Target: DUF6894 domain-containing protein (Rhizobium/Agrobacterium group); the sequence may be one domain of it: MPRYFFSLDFSEETIADPDGGEASDLNAARDDARAAIREIAAQYLKAGIQLTLISITICDSDNRELAKVTTGEALD
Starting binder, a nanobody, numbered sequentially along the chain: QVQLQESGGGLVQAGGSLRVSCAASGRKVHFAIMAWFRQAPGKEREFLAAMKIMGREHYGDSVRGRFTISRDYAKNSVDLQLDGLRPEDTAVYYCAATRRSTTELYPSDFDYWGQGTQVTVSS

The two are predicted to dock like this:
Amino acid sequence: MPRYFFSLDFSEETIADPDGGEASDLNAARDDARAAIREIAAQYLKAGIQLTLISITICDSDNRELAKVTTGEALD
Amino acid sequence: QVQLQESGGGLVQAGGSLRVSCAASGRKVHFAIMAWFRQAPGKEREFLAAMKIMGREHYGDSVRGRFTISRDYAKNSVDLQLDGLRPEDTAVYYCAATRRSTTELYPSDFDYWGQGTQVTVSS
């Protein structure tokens, strides 16, 4: 299965996931990103803390951007 | 400034369960990795489990299937559920975290450490 790499874009910093994750295709990787955003957002909402996560960027092994999943679209 | 504090250690009988918890206090930061290690007397510090920021879980071979890590990103906390405990699991359990994105999970890869919580498993 292809390996995709994720970066979490917070307003104050970007945190990368250097392991990446296997997914059957880019749409599956986008689903993984959406699920991560939903999980983080739910925890922040429950805690009453302002969420600053803007998006998750999906890259290939050459660090080329393949997609970006925004918090807004993940929560829509 | 950020500090890690473990809790939940104690004495438990073999076959029992225990939950150790770790919370960060101070300024809010985003950790790329939060993890658990342990150290038994006379042994090197051993990797147990980690959760990276996308939620991927990693486990050491000796504890796979028995221990479960969980993480709360908003509270900056990480728990380790210890099931099927054996006397050889007796150790000080340490919480660790890093803001660096790294593939390796050696102790030297972690910048933040708690002071540890003792877990003792009796026969």

Nothing here was measured in a laboratory: the structures, contacts and binding outcomes are all computational predictions.

## Variant 1: V29S, I33V

Both mutations fell in CDR1, the first binding loop. In the starting design, the first baseline, neither Val29 nor Ile33 had a steady contact with the target.

The variant was expected to be a stronger binder than the baseline, by a plain margin, and both mutations were carried forward. Ser29 now made a backbone hydrogen bond to the target's Glu13, while Val33 still touched nothing steadily. The new bond may have helped, but the two mutations were not tested apart.

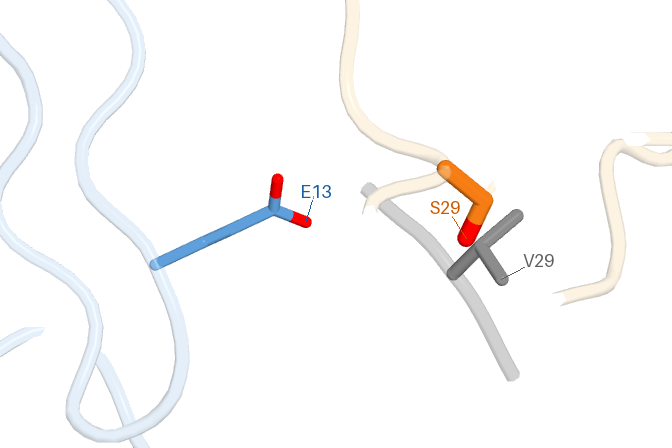
V29S beside the target's Glu13, with the old side chain in gray, the new one in orange and the target in blue. Each close-up shows one of several predicted models, with close polar atoms joined by dashes; some don't hold up in repeat predictions, and the text doesn't count them.

## Variant 2: R100Y, S101F

These neighbors sit in CDR3. The baseline's Arg100 only grazed the target's Pro18, and Ser101 hydrogen-bonded to the target's Asp19.

Predicted affinity decreased sharply, so the baseline stayed as it was. Tyr100 found no steady contact. Phe101 packed against Pro18 and Asp19, but the hydrogen bond was gone. Two bulky aromatic rings were probably a poor match for a spot bordered by an acid, though the pair cannot be split.

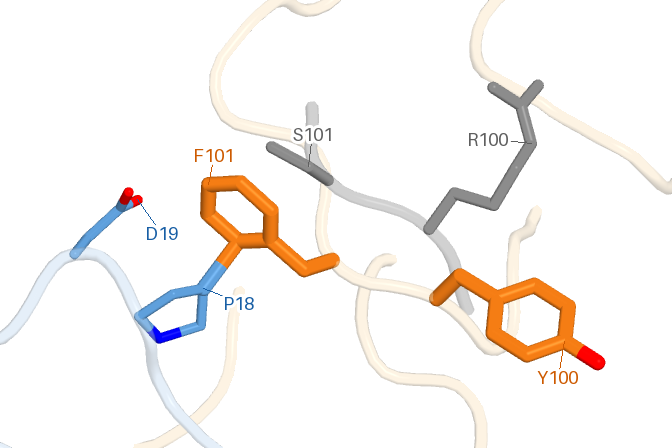
R100Y and S101F near the target's Pro18 and Asp19, with the old binder laid onto the new pose.

## Variant 3: R100K, T102I

Arg100 came up again, this time with Thr102, also in CDR3. Thr102 held the target's Asp19 through two hydrogen bonds, one from its backbone and one from its side chain.

The prediction put this variant about level with the baseline, which was kept. Lys100 grazed Pro18 much as arginine had. Ile102 lost the side-chain bond to Asp19 but kept the backbone one. Keeping the positive charge at position 100 and the backbone bond at 102 may explain why so little changed.

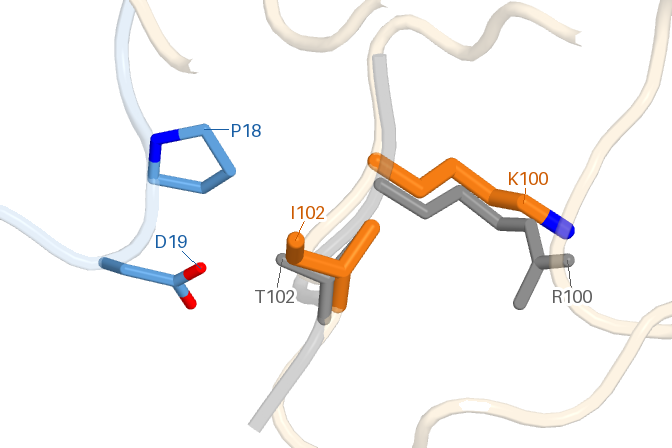
R100K and T102I near the target's Pro18 and Asp19.

## Variant 4: A32I, R99I

Ala32, in CDR1, lightly touched the target's Ile15, Ala16 and Pro18. Arg99, in CDR3, ran lightly past Glu13, Ile15 and Pro18.

This variant came out far behind in the prediction and was not adopted. Ile32 did pack against Ile15 and Pro18, yet Ile99 had no steady contact, and the binder's His30 no longer packed against Glu13. Losing a positive charge near Glu13 is a likely cost; the extra bulk at position 32 may be another.

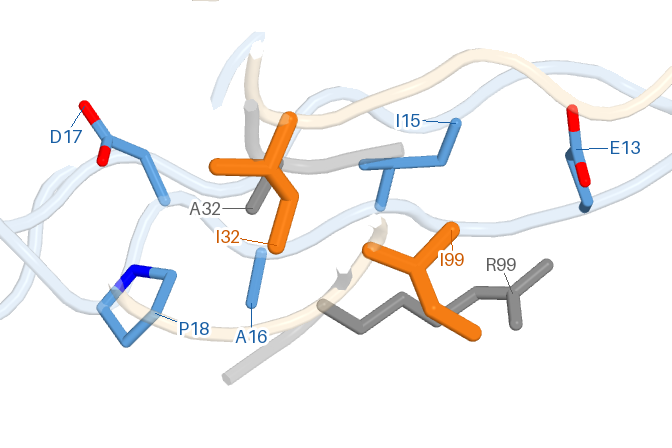
A32I and R99I, with the target's Glu13, Ile15, Ala16, Asp17 and Pro18.

## Variant 5: K28L

This was a single mutation at the start of CDR1, where the baseline's Lys28 came only lightly into contact with the target's Glu13.

The leucine variant was expected to be a much weaker binder, and the baseline stood. Leu28 made no steady contact, and several contacts elsewhere shifted, including the loss of Met54's packing against the target's Asp32. With only one mutation, the drop belongs to K28L. The likely reason is the loss of a positive charge near an acidic residue, even though the contact itself was slight.

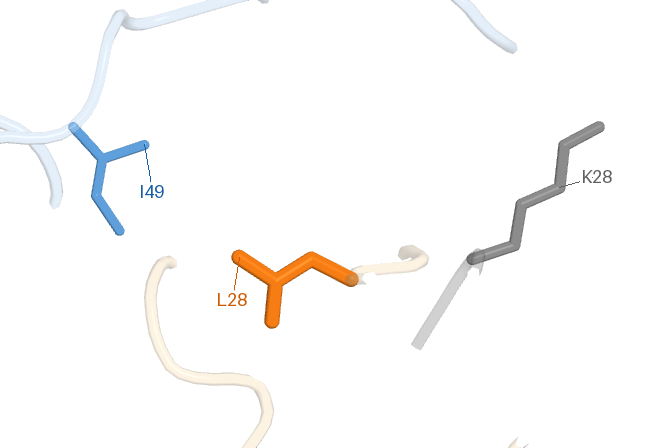
K28L, with the old binder laid onto the new pose and the target's Ile49 drawn.

## Variant 6: F31P, S101N

Phe31, in CDR1, made only passing contact with the target's Ile15. Ser101, in CDR3, still hydrogen-bonded to Asp19.

Predicted binding was essentially unchanged, and the baseline was retained. Pro31 touched Ile15 as lightly as phenylalanine had. Asn101 gave up the bond to Asp19 and packed against Pro18 instead. Asparagine is small and polar like serine, which may be why the exchange was tolerated.

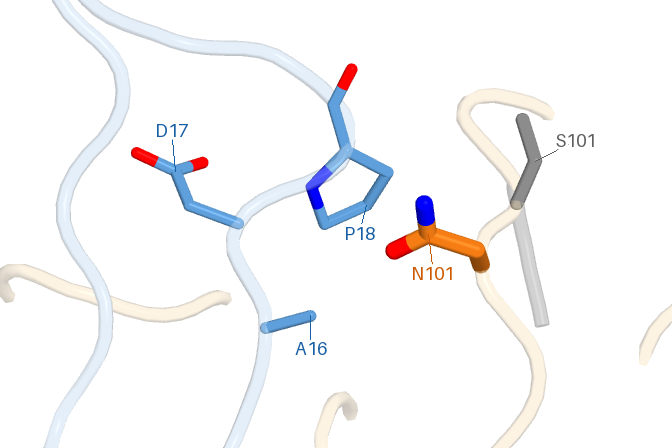
S101N near the target's Ala16, Asp17 and Pro18, with the old binder laid onto the new pose.

## Variant 7: I53N, R56L

Both positions lie in CDR2. Ile53 packed against the target's Leu8, Ile15, Ala16 and Asp17. Arg56 formed a salt bridge with Asp17 and hydrogen-bonded to the backbone of Gly20.

The variant underperformed the baseline in silico and was set aside. Asn53 gained hydrogen bonds to the backbone of Phe6, Ile15 and Ala16, while Leu56 merely skimmed Asp19 and Gly20. The new bonds evidently did not make up for what was lost, probably in part because leucine cannot pair with an acid.

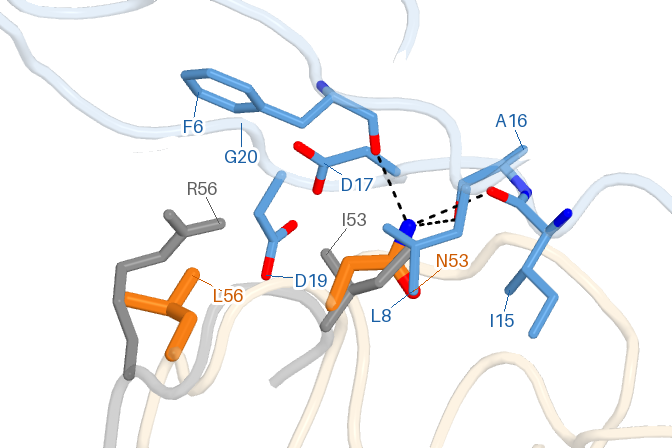
I53N and R56L, with the target's Phe6, Leu8, Ile15, Ala16, Asp17, Asp19 and Gly20.

## Variant 8: K28P, S101H

Here Lys28, lightly touching Glu13, changed along with Ser101 and its hydrogen bond to Asp19.

Binding was predicted to weaken, and neither mutation was kept. Pro28 still grazed Glu13, but without a charge. His101 packed against Pro18 and hydrogen-bonded to its backbone, in place of the bond to Asp19. The missing charge at position 28 is a plausible cause, in line with K28L, although S101H may have contributed.

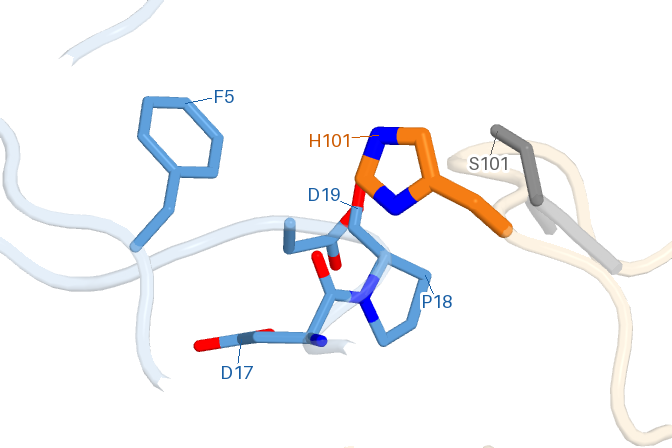
S101H, with the old binder laid onto the new pose and the target's Phe5, Asp17, Pro18 and Asp19 drawn.

## Variant 9: H30K, P107D

His30, in CDR1, packed against the target's Phe10, Glu13 and Ile15 and made a backbone hydrogen bond to Glu13. Pro107, in CDR3, had no steady contact.

This variant came out ahead in the prediction, a plain gain, and became the new baseline. Lys30 kept all of the histidine's contacts and added a salt bridge with the target's Glu12. That added charge pairing is the likelier source of the gain; Asp107 still touched nothing steadily, so any effect it had is not visible in the contacts.

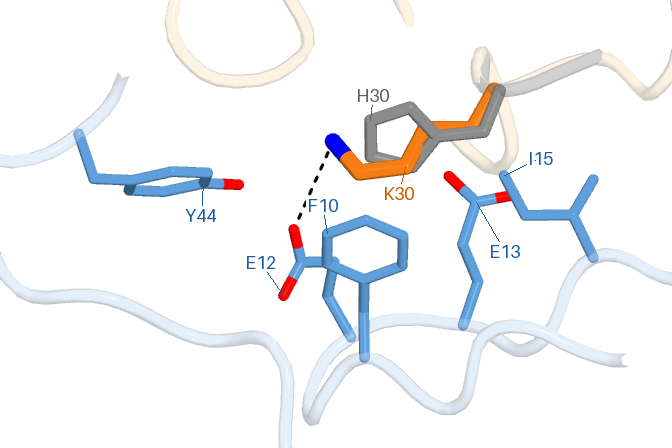
H30K among the target's Phe10, Glu12, Glu13, Ile15 and Tyr44.

## Variant 10: K30I, R56N

Two charged residues changed together: Lys30, with its salt bridge to Glu12, and Arg56, with its salt bridge to Asp17.

Predicted affinity fell by a wide margin, and the baseline held. Ile30 kept its packing against Phe10 and Ile15 and its backbone bond to Glu13, but had no charge to offer Glu12. Asn56 only brushed Asp17, Asp19 and Gly20. Losing both salt bridges is the probable reason, with no way to apportion the blame.

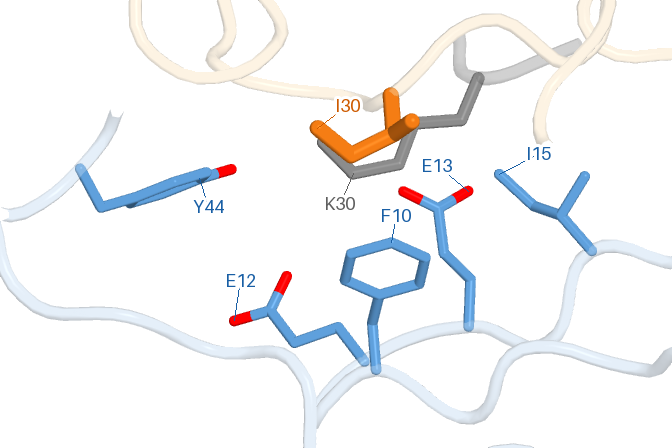
K30I among the target's Phe10, Glu12, Glu13, Ile15 and Tyr44.

## Variant 11: S29T, K30H

In the baseline, Ser29 made its backbone hydrogen bond to Glu13, and Lys30 paired with Glu12 while packing against Phe10, Glu13 and Ile15.

The double mutant was expected to be a weaker binder and was dropped. Thr29 lost the backbone bond. His30 kept its packing and its own backbone bond, and gained side-chain hydrogen bonds to Glu13 and Tyr44, but not the salt bridge. In CDR3, the hydrogen bonds from Ser101 and Thr102 to Asp19 also disappeared. The lost salt bridge may matter most, though S29T clouds the comparison.

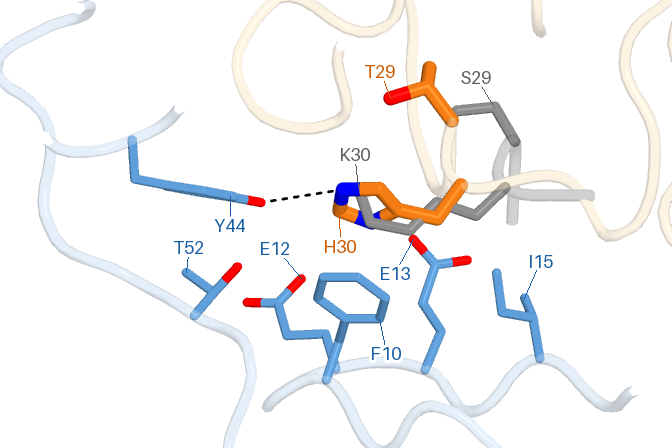
S29T and K30H, with the target's Phe10, Glu12, Glu13, Ile15, Tyr44 and Thr52.

## Variant 12: G55D

This single mutation was in CDR2, where Gly55 had no steady contact with the target.

The aspartate variant outperformed the baseline in silico by a plain margin and replaced it. Asp55 itself did little more than graze the target's Glu39, another acid, so direct attraction is an unlikely explanation. Nearby, Arg56 now packed against Gly20 and Ala32 against Pro18, while Ile53 lost its packing against Leu8. The gain belongs to G55D, but the contacts do not explain it.

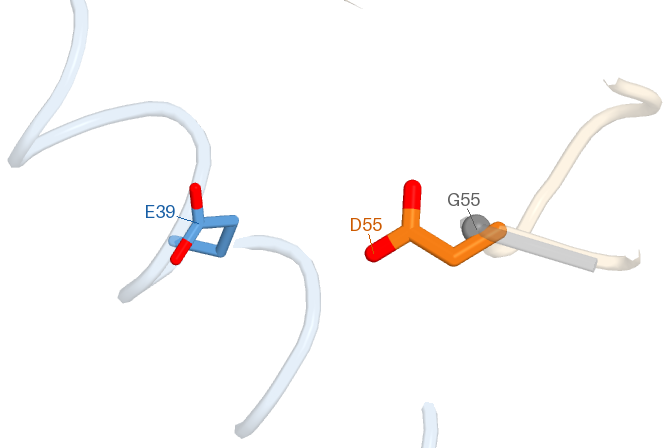
G55D near the target's Glu39.

## Variant 13: K52F, R56W

Both mutations replaced basic residues in CDR2. Lys52 formed a salt bridge with Asp19. Arg56 paired with Asp17, hydrogen-bonded to the backbone of Gly20, and packed against Gly20 and Gly21.

The result was a far weaker predicted binder, and the baseline remained. Phe52 only skimmed Asp17 and Asp19, and Trp56 kept just the packing against Gly21. Large aromatic side chains probably could not replace two positive charges facing two aspartates.

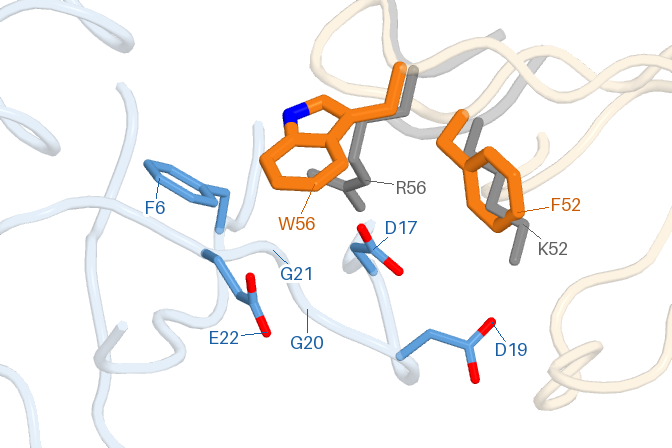
K52F and R56W, with the target's Phe6, Asp17, Asp19, Gly20, Gly21 and Glu22.

## Variant 14: S29G, R100I

Ser29 still made its backbone hydrogen bond to Glu13, and Arg100 still touched Pro18 only in passing.

This variant fell behind the baseline in the prediction and was not carried forward. Gly29 kept the backbone bond, so that contact cannot account for the drop. Ile100 had no steady contact, and Thr102 lost its backbone bond to Asp19. Loss of the positive charge at position 100 is a possible cause, but S29G was not tested alone.

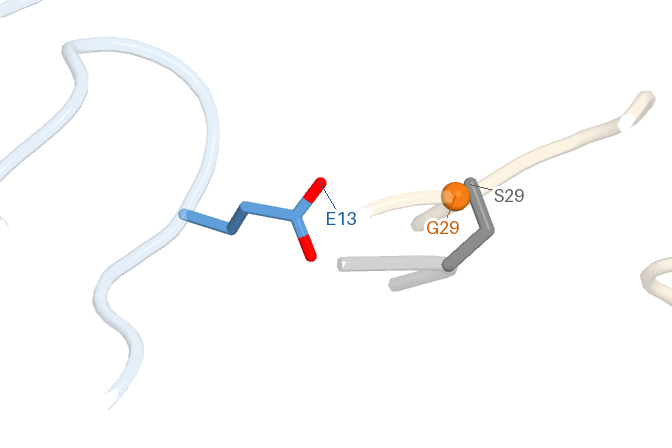
S29G near the target's Glu13.

## Variant 15: K28R

Lys28 was mutated on its own once more, from a baseline in which it still made slight contact with Glu13.

Predicted binding stayed about the same, so the baseline was left unchanged. Arg28 touched Glu13 just as lightly. Arginine carries the same positive charge as lysine, which likely explains the match and fits the losses seen with leucine and proline here.

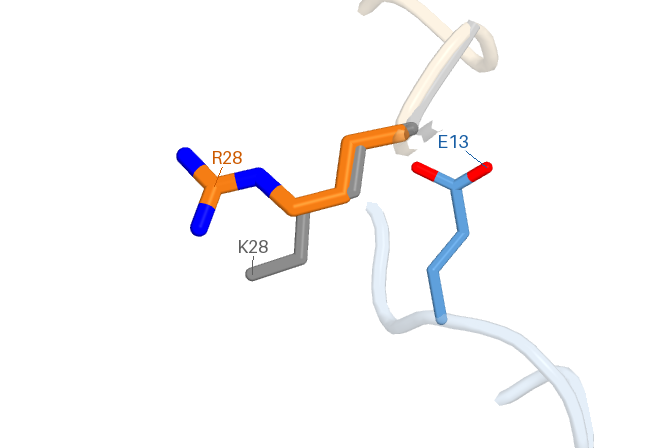
K28R near the target's Glu13.

## Variant 16: R99P, T103L

Both positions are in CDR3. Arg99 lightly touched Glu13 and Pro18, and Thr103 did the same to Asp19.

The variant was predicted to weaken binding, and the baseline was kept. Leu103 packed against Asp19, but Pro99 had no steady contact. Lys28 even gained a salt bridge with Glu13, which was not enough to compensate. As with R99I, a positive charge near Glu13 was lost, a plausible though unisolated cause.

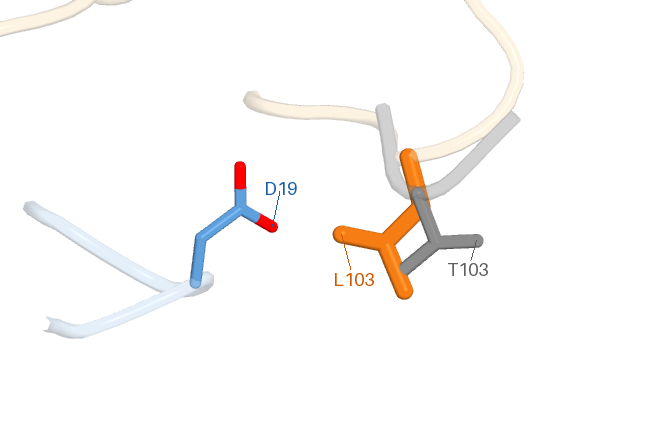
T103L near the target's Asp19.

## Variant 17: S29R, I53Y

Ser29 held Glu13 through its backbone, and Ile53 packed against the target's Phe6, Ile15 and Asp17.

Predicted affinity dropped steeply, and neither mutation was adopted. Arg29 kept the backbone bond. Tyr53 packed against Phe6, Leu8 and Asp17 but lost Ile15, and the hydrogen bond from Ser101 to Asp19 vanished. The larger, more polar tyrosine may have suited this greasy patch less well than isoleucine, but S29R could share the blame.

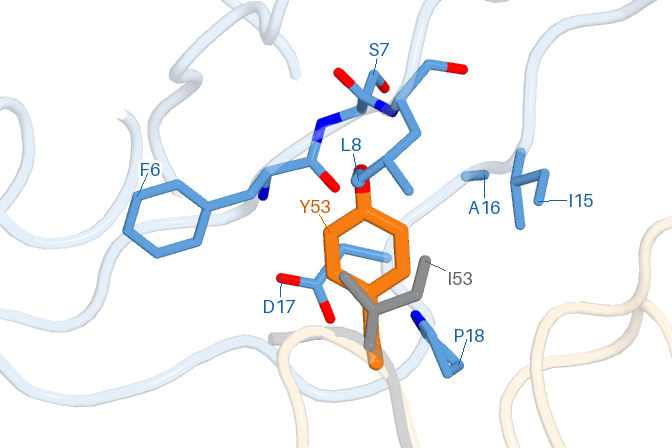
I53Y, with the target's Phe6, Ser7, Leu8, Ile15, Ala16, Asp17 and Pro18.

## Final design

The best design was the G55D variant, which combined V29S, I33V, H30K, P107D and G55D. It was expected to be a far stronger binder than the starting design.

Final binder: QVQLQESGGGLVQAGGSLRVSCAASGRKSKFAVMAWFRQAPGKEREFLAAMKIMDREHYGDSVRGRFTISRDYAKNSVDLQLDGLRPEDTAVYYCAATRRSTTELYDSDFDYWGQGTQVTVSS

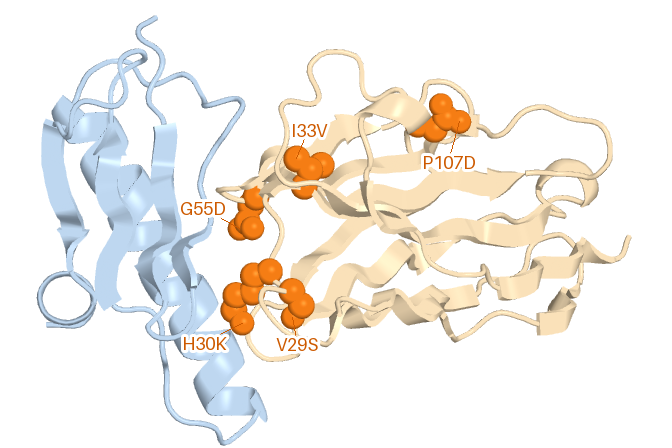
The whole final complex, with the target in pale blue, the binder in pale orange and the side chains that differ from the start as orange spheres.

## What this target wants from a binder

The predictions favored a binder that brings positive charge to an acidic surface. Position 28 gave the clearest evidence: lysine and arginine scored alike, while leucine alone caused a large predicted loss. At position 30, lysine was favored for pairing with Glu12 while still packing against Phe10 and Ile15. Lys52 and Arg56 faced Asp19 and Asp17, and every variant that removed either charge fell behind, though always alongside another mutation. Arg99 and a basic residue at position 100 also appeared worth keeping, with the same doubt.

Between these charges, position 53 favored isoleucine, which packed against Phe6 and Ile15; asparagine and tyrosine both came in weaker pairs. Met54 added packing against Phe6 and Ala36. Serine at 29 was favored, although its backbone bond to Glu13 was not sufficient by itself. Small polar residues suited position 101, where serine and asparagine fared alike, and Thr102 tolerated isoleucine while its backbone bond to Asp19 remained. Aspartate at 55 helped for reasons the contacts left open.

The predictions advise against trading basic residues for greasy or aromatic ones near the target's acids, and against counting new contacts as gains when a charge is lost to make them.